# A nanobody against a TusA-like sulfurtransferase

The target is a TusA-like sulfurtransferase from Gammaproteobacteria, possibly a single domain of the protein.

Target sequence: MIETLTCDAELDARGLNCPLPLLKAKMELNRLASGAVLKVIATDAGSQRDFSTFARLSGHTLLHETAESGTYTYWLRKA

Starting nanobody (VHH): EVQLVESGGGLVQAGGSLRLSCVASGIKIEDHFLAWYRQPPGNERDWVATIIEGMTFYADSVKGRFTVSRDNAKNTLYLQMNSLEPEDTATYYCWDADDEIWGQGTLVTVSS

The two are predicted to dock like this:
């Protein structure tokens, strides 16, 4: 529960449009060790589907996501 | 070692079509995030299209005209460019996000 809110790295992708948040998240995940958690902050509403699909296809785990006032936040654990 | 080599550029009249190829070595392209960028003369590189885990994304300026695809057996990324406009004139680059590697580029010139 609390562990899903902690992160080893944070990516600020606010103001970026598809597919830039996803591309930047992949680049950050490349630098992380297996099991590490990346927090991504975005404002593009399309990012919700993009990150869900990306996690499913890549094998990374989408631990948690929130959506509040046009800000979307994702916690991804590197496989 | 990872290398990306683009080809297929050339001179084409407006309304025409070209298909660019990016041949990769040292990786399996189906396992990587790959993208096409372009650099118009005198300008910065702009994102064009990307393929991520079988998902495809396009810049607004090329939607409906360009299609990114790959042939895994040939380890090749393609960019099919239809309905070309003079504004599409640029050097086109293949980029591998996972390795942060660029190809050397292939020039596309669209004349009116």
């Amino acid at each position: 529960m609390i562990e899903t809110l902690t992160c080893d790295a944070e990516l600020d992708a606010r103001g970026l449009n598809c597919p830039l948040p996803l591309l930047k998240a992949k680049m950050e995940l490349n630098r992380l060790a297996s099991g590490a958690v990346l927090k991504v902050i975005a404002t593009d509403a399309g990012s919700q589907r993009d990150f869900s699909t990306f996690a499913r296809l890549s094998g990374h785990t989408l631990l948690h996501e929130t959506a509040e006032s046009g800000t979307y936040t994702y916690w991804l654990r590197k496989a | 070692e990872v290398q990306l080599v683009e080809s297929g550029g050339g001179l084409v009249q407006a309304g025409g079509s070209l298909r660019l190829s990016c041949v990769a070595s040292g990786i399996k392209i189906e396992d990587h995030f790959l993208a096409w960028y372009r650099q118009p003369p005198g300008n910065e590189r702009d994102w064009v299209a990307t393929i991520i885990e079988g998902m495809t994304f396009y810049a607004d300026s090329v939607k409906g005209r360009f299609t990114v695809s790959r042939d895994n057996a040939k380890n090749t990324l393609y960019l099919q460019m239809n309905s070309l406009e003079p504004e599409d004139t640029a050097t086109y680059y293949c980029w591998d996000a996972d390795d942060e590697i660029w190809g050397q580029g292939t020039l596309v010139t669209v004349s009116s």

The site is mostly helical. On the target, loop residues C18 and P19 lead into a helix bearing L22, L23, K26, M27 and N30, while another helical stretch presents D50, T53, F54, L57 and S58.

All structures and binding effects described here are computed predictions, however plausible, and none has been measured. Numbering runs sequentially along each chain rather than following an antibody scheme. Target residues are labelled as such, and all others belong to the nanobody. Each variant is made from the best design so far and compared with it, and its substitutions are kept only if it improves on that design.

## CDR2 and the target loop

G54→A + F57→H, both in CDR2, is predicted to be neutral. F57 lies against target C18, P19, L22 and D50. Histidine keeps the loop contacts and hydrogen-bonds to target D50, which may offset the packing lost here and at I52 and M55. Position 54 makes no lasting contact in either form.

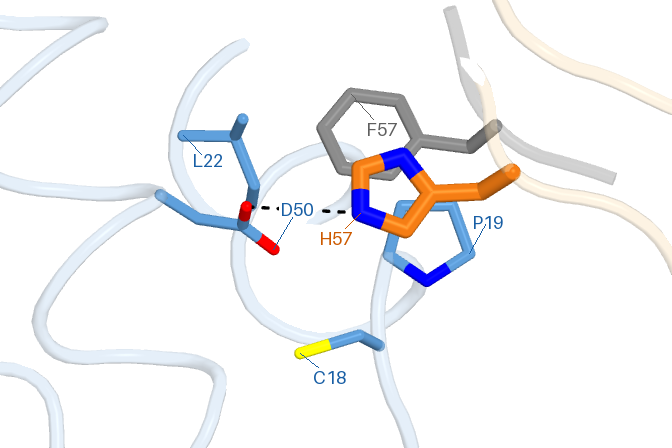
F57→H beside target C18, P19, L22 and D50, with the old side chain in gray, the new one in orange and target residues in blue. The close-ups each come from a single predicted structure, whose polar contacts are dashed; the text goes by what most predictions agree on, which may be fewer bonds.

E53→D + D99→T leaves predicted binding about the same. In CDR2, E53 rests on target L57, whereas the shorter aspartate forms a salt bridge with target K26. Meanwhile F57 loses the target loop and M55 loses target T53, so gains and losses may cancel. Position 99, in CDR3, stays out of the interface.

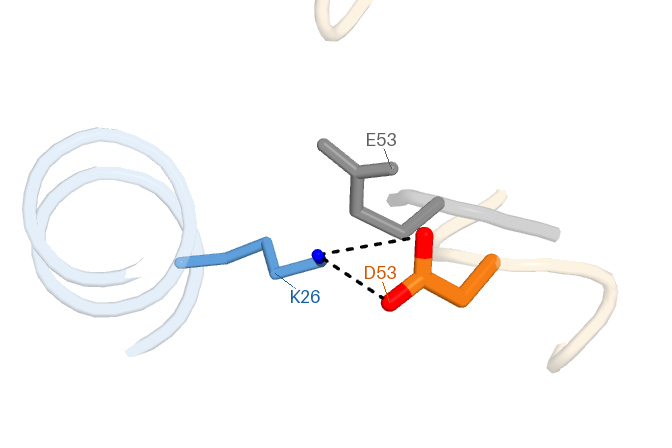
E53→D with target K26, the old binder laid onto the new pose.

E53→L + G54→A is also predicted to be neutral. Leucine extends the contact at position 53 from target L57 to target S58, and A54 grazes target L57. M55 comes away from that same leucine, so the nonpolar packing seems to be redistributed more than increased.

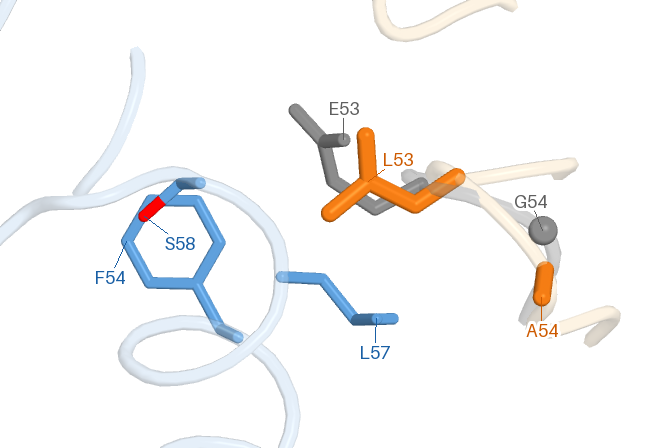
E53→L + G54→A with target F54, L57 and S58.

## CDR1, CDR2 and CDR3 across the helical face

With F33→I + D98→N, predicted binding is essentially unchanged. In CDR1, isoleucine covers target L23 and K26 as the phenylalanine does. In CDR3, asparagine gives up the salt bridge from D98 to target K26 and only brushes target M27. I52 gains target K26, while F57 loses target D50. The salt bridge appears dispensable in this setting.

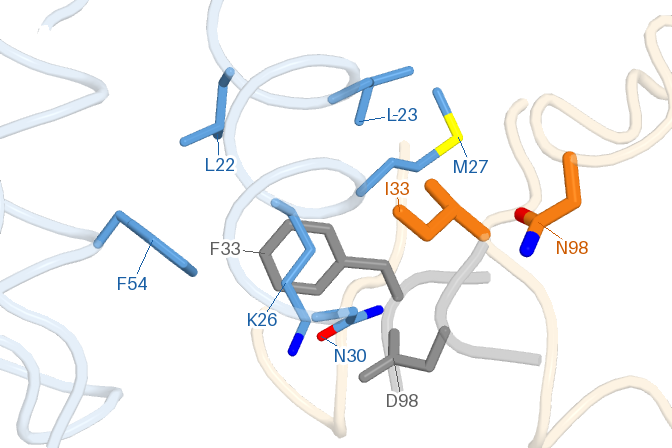
F33→I + D98→N among target L22, L23, K26, M27, N30 and F54.

F33→I + F57→G is predicted to bind worse. No reliable bound arrangement emerges, so only the old contacts offer clues. Both substitutions remove an aromatic ring, one from target L23 and K26 and the other from the patch around target P19. Isoleucine at 33 is tolerated in the previous variant, which suggests, without proving, that the bare patch left by glycine matters.

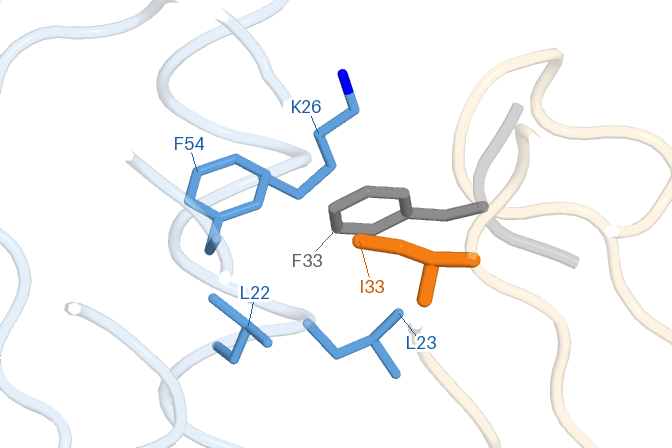
F33→I with target L22, L23, K26 and F54.

The CDR3 pair A97→W + E100→F is predicted to be deleterious. A97 lightly touches target M27 and N30, while E100 lies on target M27 and pairs with target R31. The variant's placement is uncertain, but tryptophan may crowd the helix, and phenylalanine cannot preserve the salt bridge.

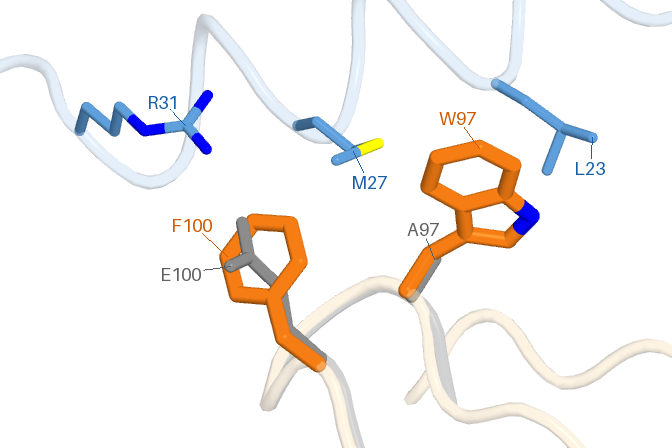
A97→W + E100→F with target L23, M27 and R31, the variant laid onto the earlier design's pose.

Worse binding is also predicted for E53→N + F57→S. Its new contacts cannot be assigned with confidence. Asparagine offers a shorter side chain to target L57, and serine, although able to form hydrogen bonds, probably cannot cover target C18 and P19 as a ring does.

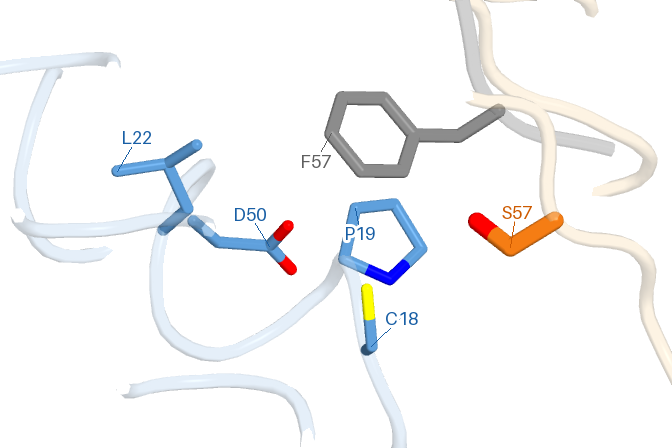
F57→S with target C18, P19, L22 and D50.

F33→Y + E53→G is predicted to be deleterious, and no dependable complex is found. Tyrosine adds a hydroxyl to a ring lying against target L23 and K26, where it could be costly to bury. Glycine removes the side chain that meets target L57 and may loosen CDR2.

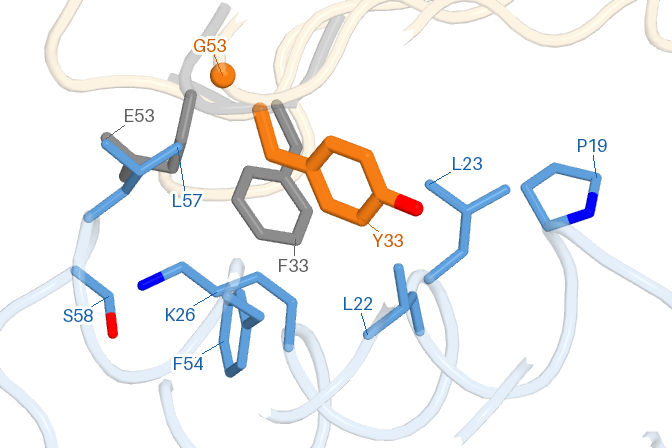
F33→Y + E53→G with target P19, L22, L23, K26, F54, L57 and S58.

The variant W95→Y + D98→V is predicted to bind worse. It shrinks the CDR3 ring that sits on target M27 and replaces the charged partner of target K26 with a nonpolar group. Either could be costly, but the bound geometry is too uncertain to tell.

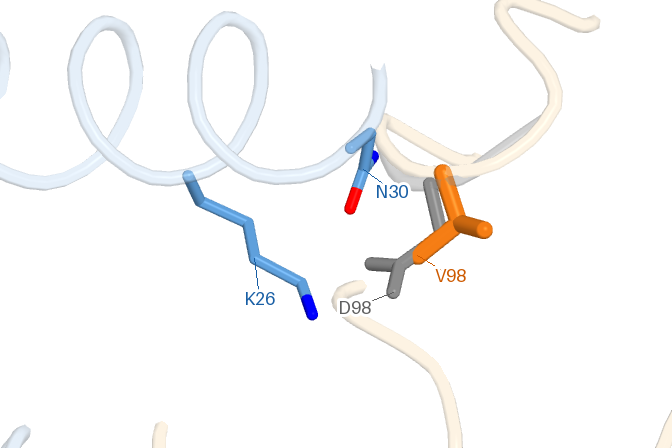
D98→V with target K26 and N30, the variant laid onto the earlier design's pose.

For T50→N + D98→F, the predicted effect is deleterious, again without a trustworthy placement. T50, in CDR2, touches target P19, whose nonpolar ring may suit asparagine less well. Phenylalanine at 98 brings bulk and no countercharge to target K26.

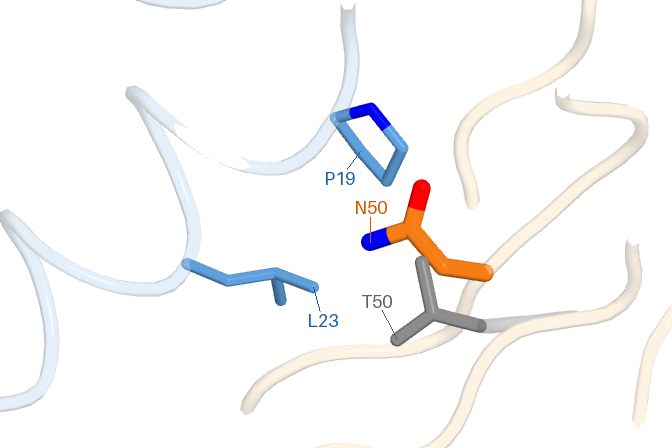
T50→N with target P19 and L23.

## CDR2 between the target helices and loop

I52→L + E53→I is predicted to bind much better. Position 52 keeps target L22 and trades target L23 for target K26 and F54. Position 53 spreads from target L57 onto target F54 and S58 as well. Both side chains now reach a target phenylalanine that neither packs against in the starting design, and burying its ring plausibly explains the gain, though neither substitution can be credited alone. Elsewhere, F33 moves from target K26 to target P19, D98 adds a hydrogen bond to target N30, and M55 loses target L57. Both substitutions are carried forward.

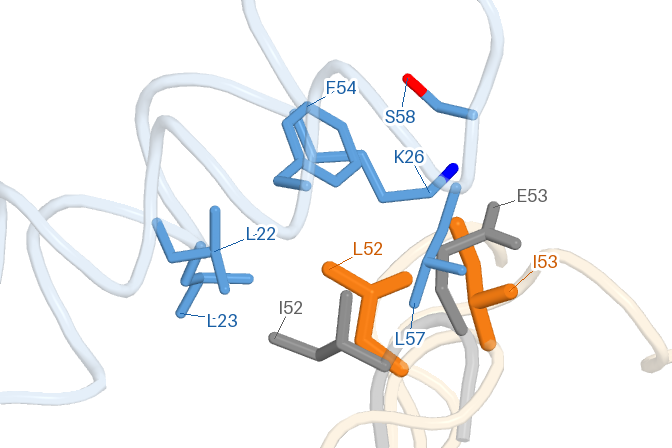
I52→L + E53→I with target L22, L23, K26, F54, L57 and S58.

G54→P + F57→V is predicted to be strongly deleterious. Where glycine only skims the helix, proline settles on target L57 and S58, but I53 loses those same residues. Valine barely reaches target C18 and L22, leaving most of the phenylalanine's patch uncovered. Added contacts from F33, framework W47 and L52 apparently do not compensate.

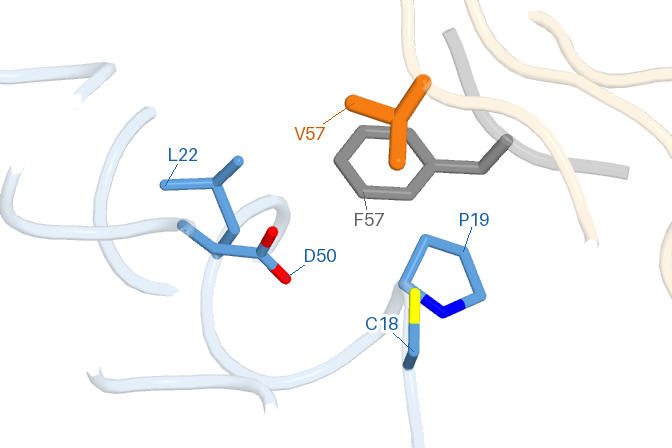
F57→V with target C18, P19, L22 and D50.

K28→S + F57→H has a neutral predicted effect. Position 28, in CDR1, makes no persistent contact before or after. Histidine again gives up target L22 and hydrogen-bonds to target D50 while holding the loop. F33 picks up target L22, which may help balance the exchange.

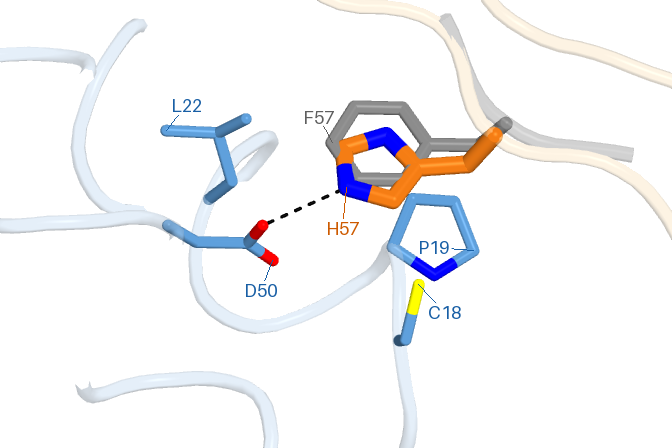
F57→H with target C18, P19, L22 and D50.

I53→L + F57→H is predicted to bind better and becomes the best design so far. Leucine meets target F54, L57 and S58, just as isoleucine does. H57 keeps target C18 and P19 and hydrogen-bonds to target D50, while F33 takes over target L22. Leucine's different branching may fit the helix better in this setting. However, both residues also appear separately in neutral variants, so the gain belongs to the pair.

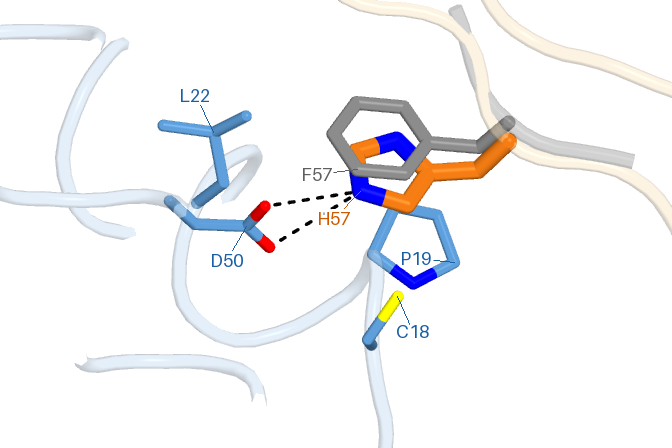
F57→H shown against target C18, P19, L22 and D50.

## The interface rim and the helical patches

K28→T + G54→A is predicted to be beneficial, and both substitutions are kept. The contacts do not explain why: position 28 still has no stable partner, and alanine, like glycine, only grazes target L57. Earlier variants containing G54→A are neutral, so any contribution from it may depend on its neighbours.

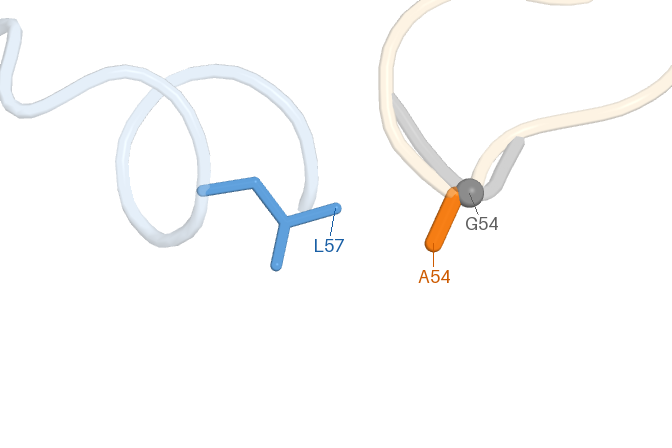
G54→A beside target L57.

Much worse binding is predicted for L53→Y + A97→G. Tyrosine meets the same target F54, L57 and S58, but its larger, more polar ring may fit less well. Glycine removes the methyl group that now rests on target M27, leaving only faint contact with target L23 and M27, and may make CDR3 more flexible. E100 gains target M27, while H57 loses target P19.

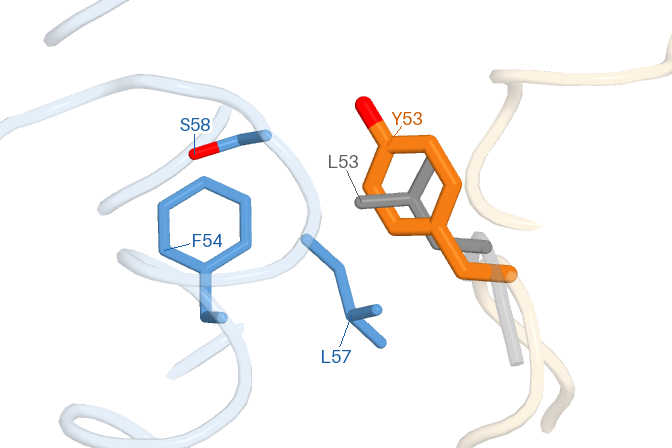
L53→Y with target F54, L57 and S58.

F33→I + D98→L is predicted to be strongly deleterious, and the nanobody shifts on the target. Position 33 leaves target P19, L22 and L23 for target F54. Position 98 loses its salt bridge to target K26 and hydrogen bond to target N30, landing on target S58. The backbone hydrogen bond from D31 to target K26 also goes, as does L52's packing on target L22 and K26. The ring and the aspartate together may hold the nanobody in register on this helix.

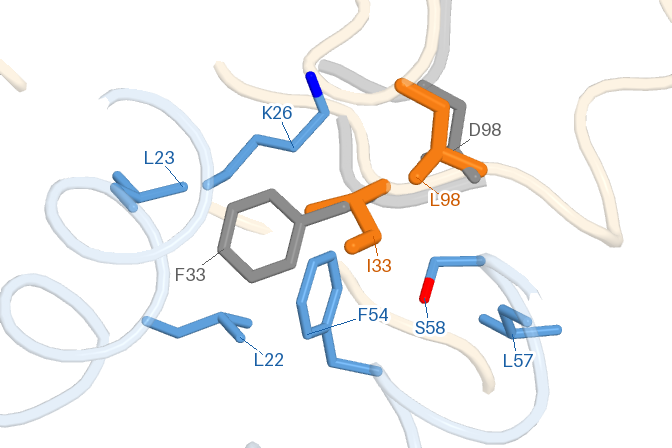
F33→I + D98→L with target L22, L23, K26, F54, L57 and S58, the old binder laid onto the new pose.

## The whole interface

The best design overall carries K28→T + I52→L + E53→L + G54→A + F57→H. It is predicted to bind much better than the starting nanobody, and its interface is modelled with confidence.

Final sequence: EVQLVESGGGLVQAGGSLRLSCVASGITIEDHFLAWYRQPPGNERDWVATILLAMTHYADSVKGRFTVSRDNAKNTLYLQMNSLEPEDTATYYCWDADDEIWGQGTLVTVSS

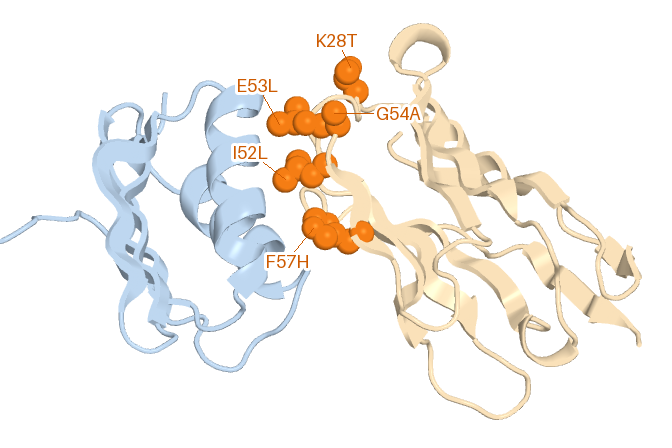
The final complex, with the target in pale blue, the binder in pale orange and side chains that differ from the start as orange spheres.

The predictions favor a nonpolar CDR2 centred on target F54. Leucine at 52 links that ring to target L22 and K26, and a branched aliphatic residue at 53, leucine in the best design, extends the cover to target L57 and S58. M55 lies across target L22, D50, T53, F54 and L57. At 57, they favor a ring over target C18 and P19, with histidine also offering a hydrogen bond to target D50. T28 and A54 are favored as a pair, for no clear structural reason.

Around this core, the favored design keeps F33 on target P19, L22 and L23, W47 on target P19, W95 on target L23 and the small A97 on target M27. The polar edge pairs D98 with target K26 and N30, and the backbone of D31 with target K26.

The predictions most consistently disfavor small side chains without a ring at 57 and hydrophobic ones at 98. Variants with glycine or tryptophan at 97, or with glycine, asparagine or tyrosine at 53, are also predicted to bind worse. Every substitution comes with a partner, so these preferences are patterns across variants rather than isolated effects.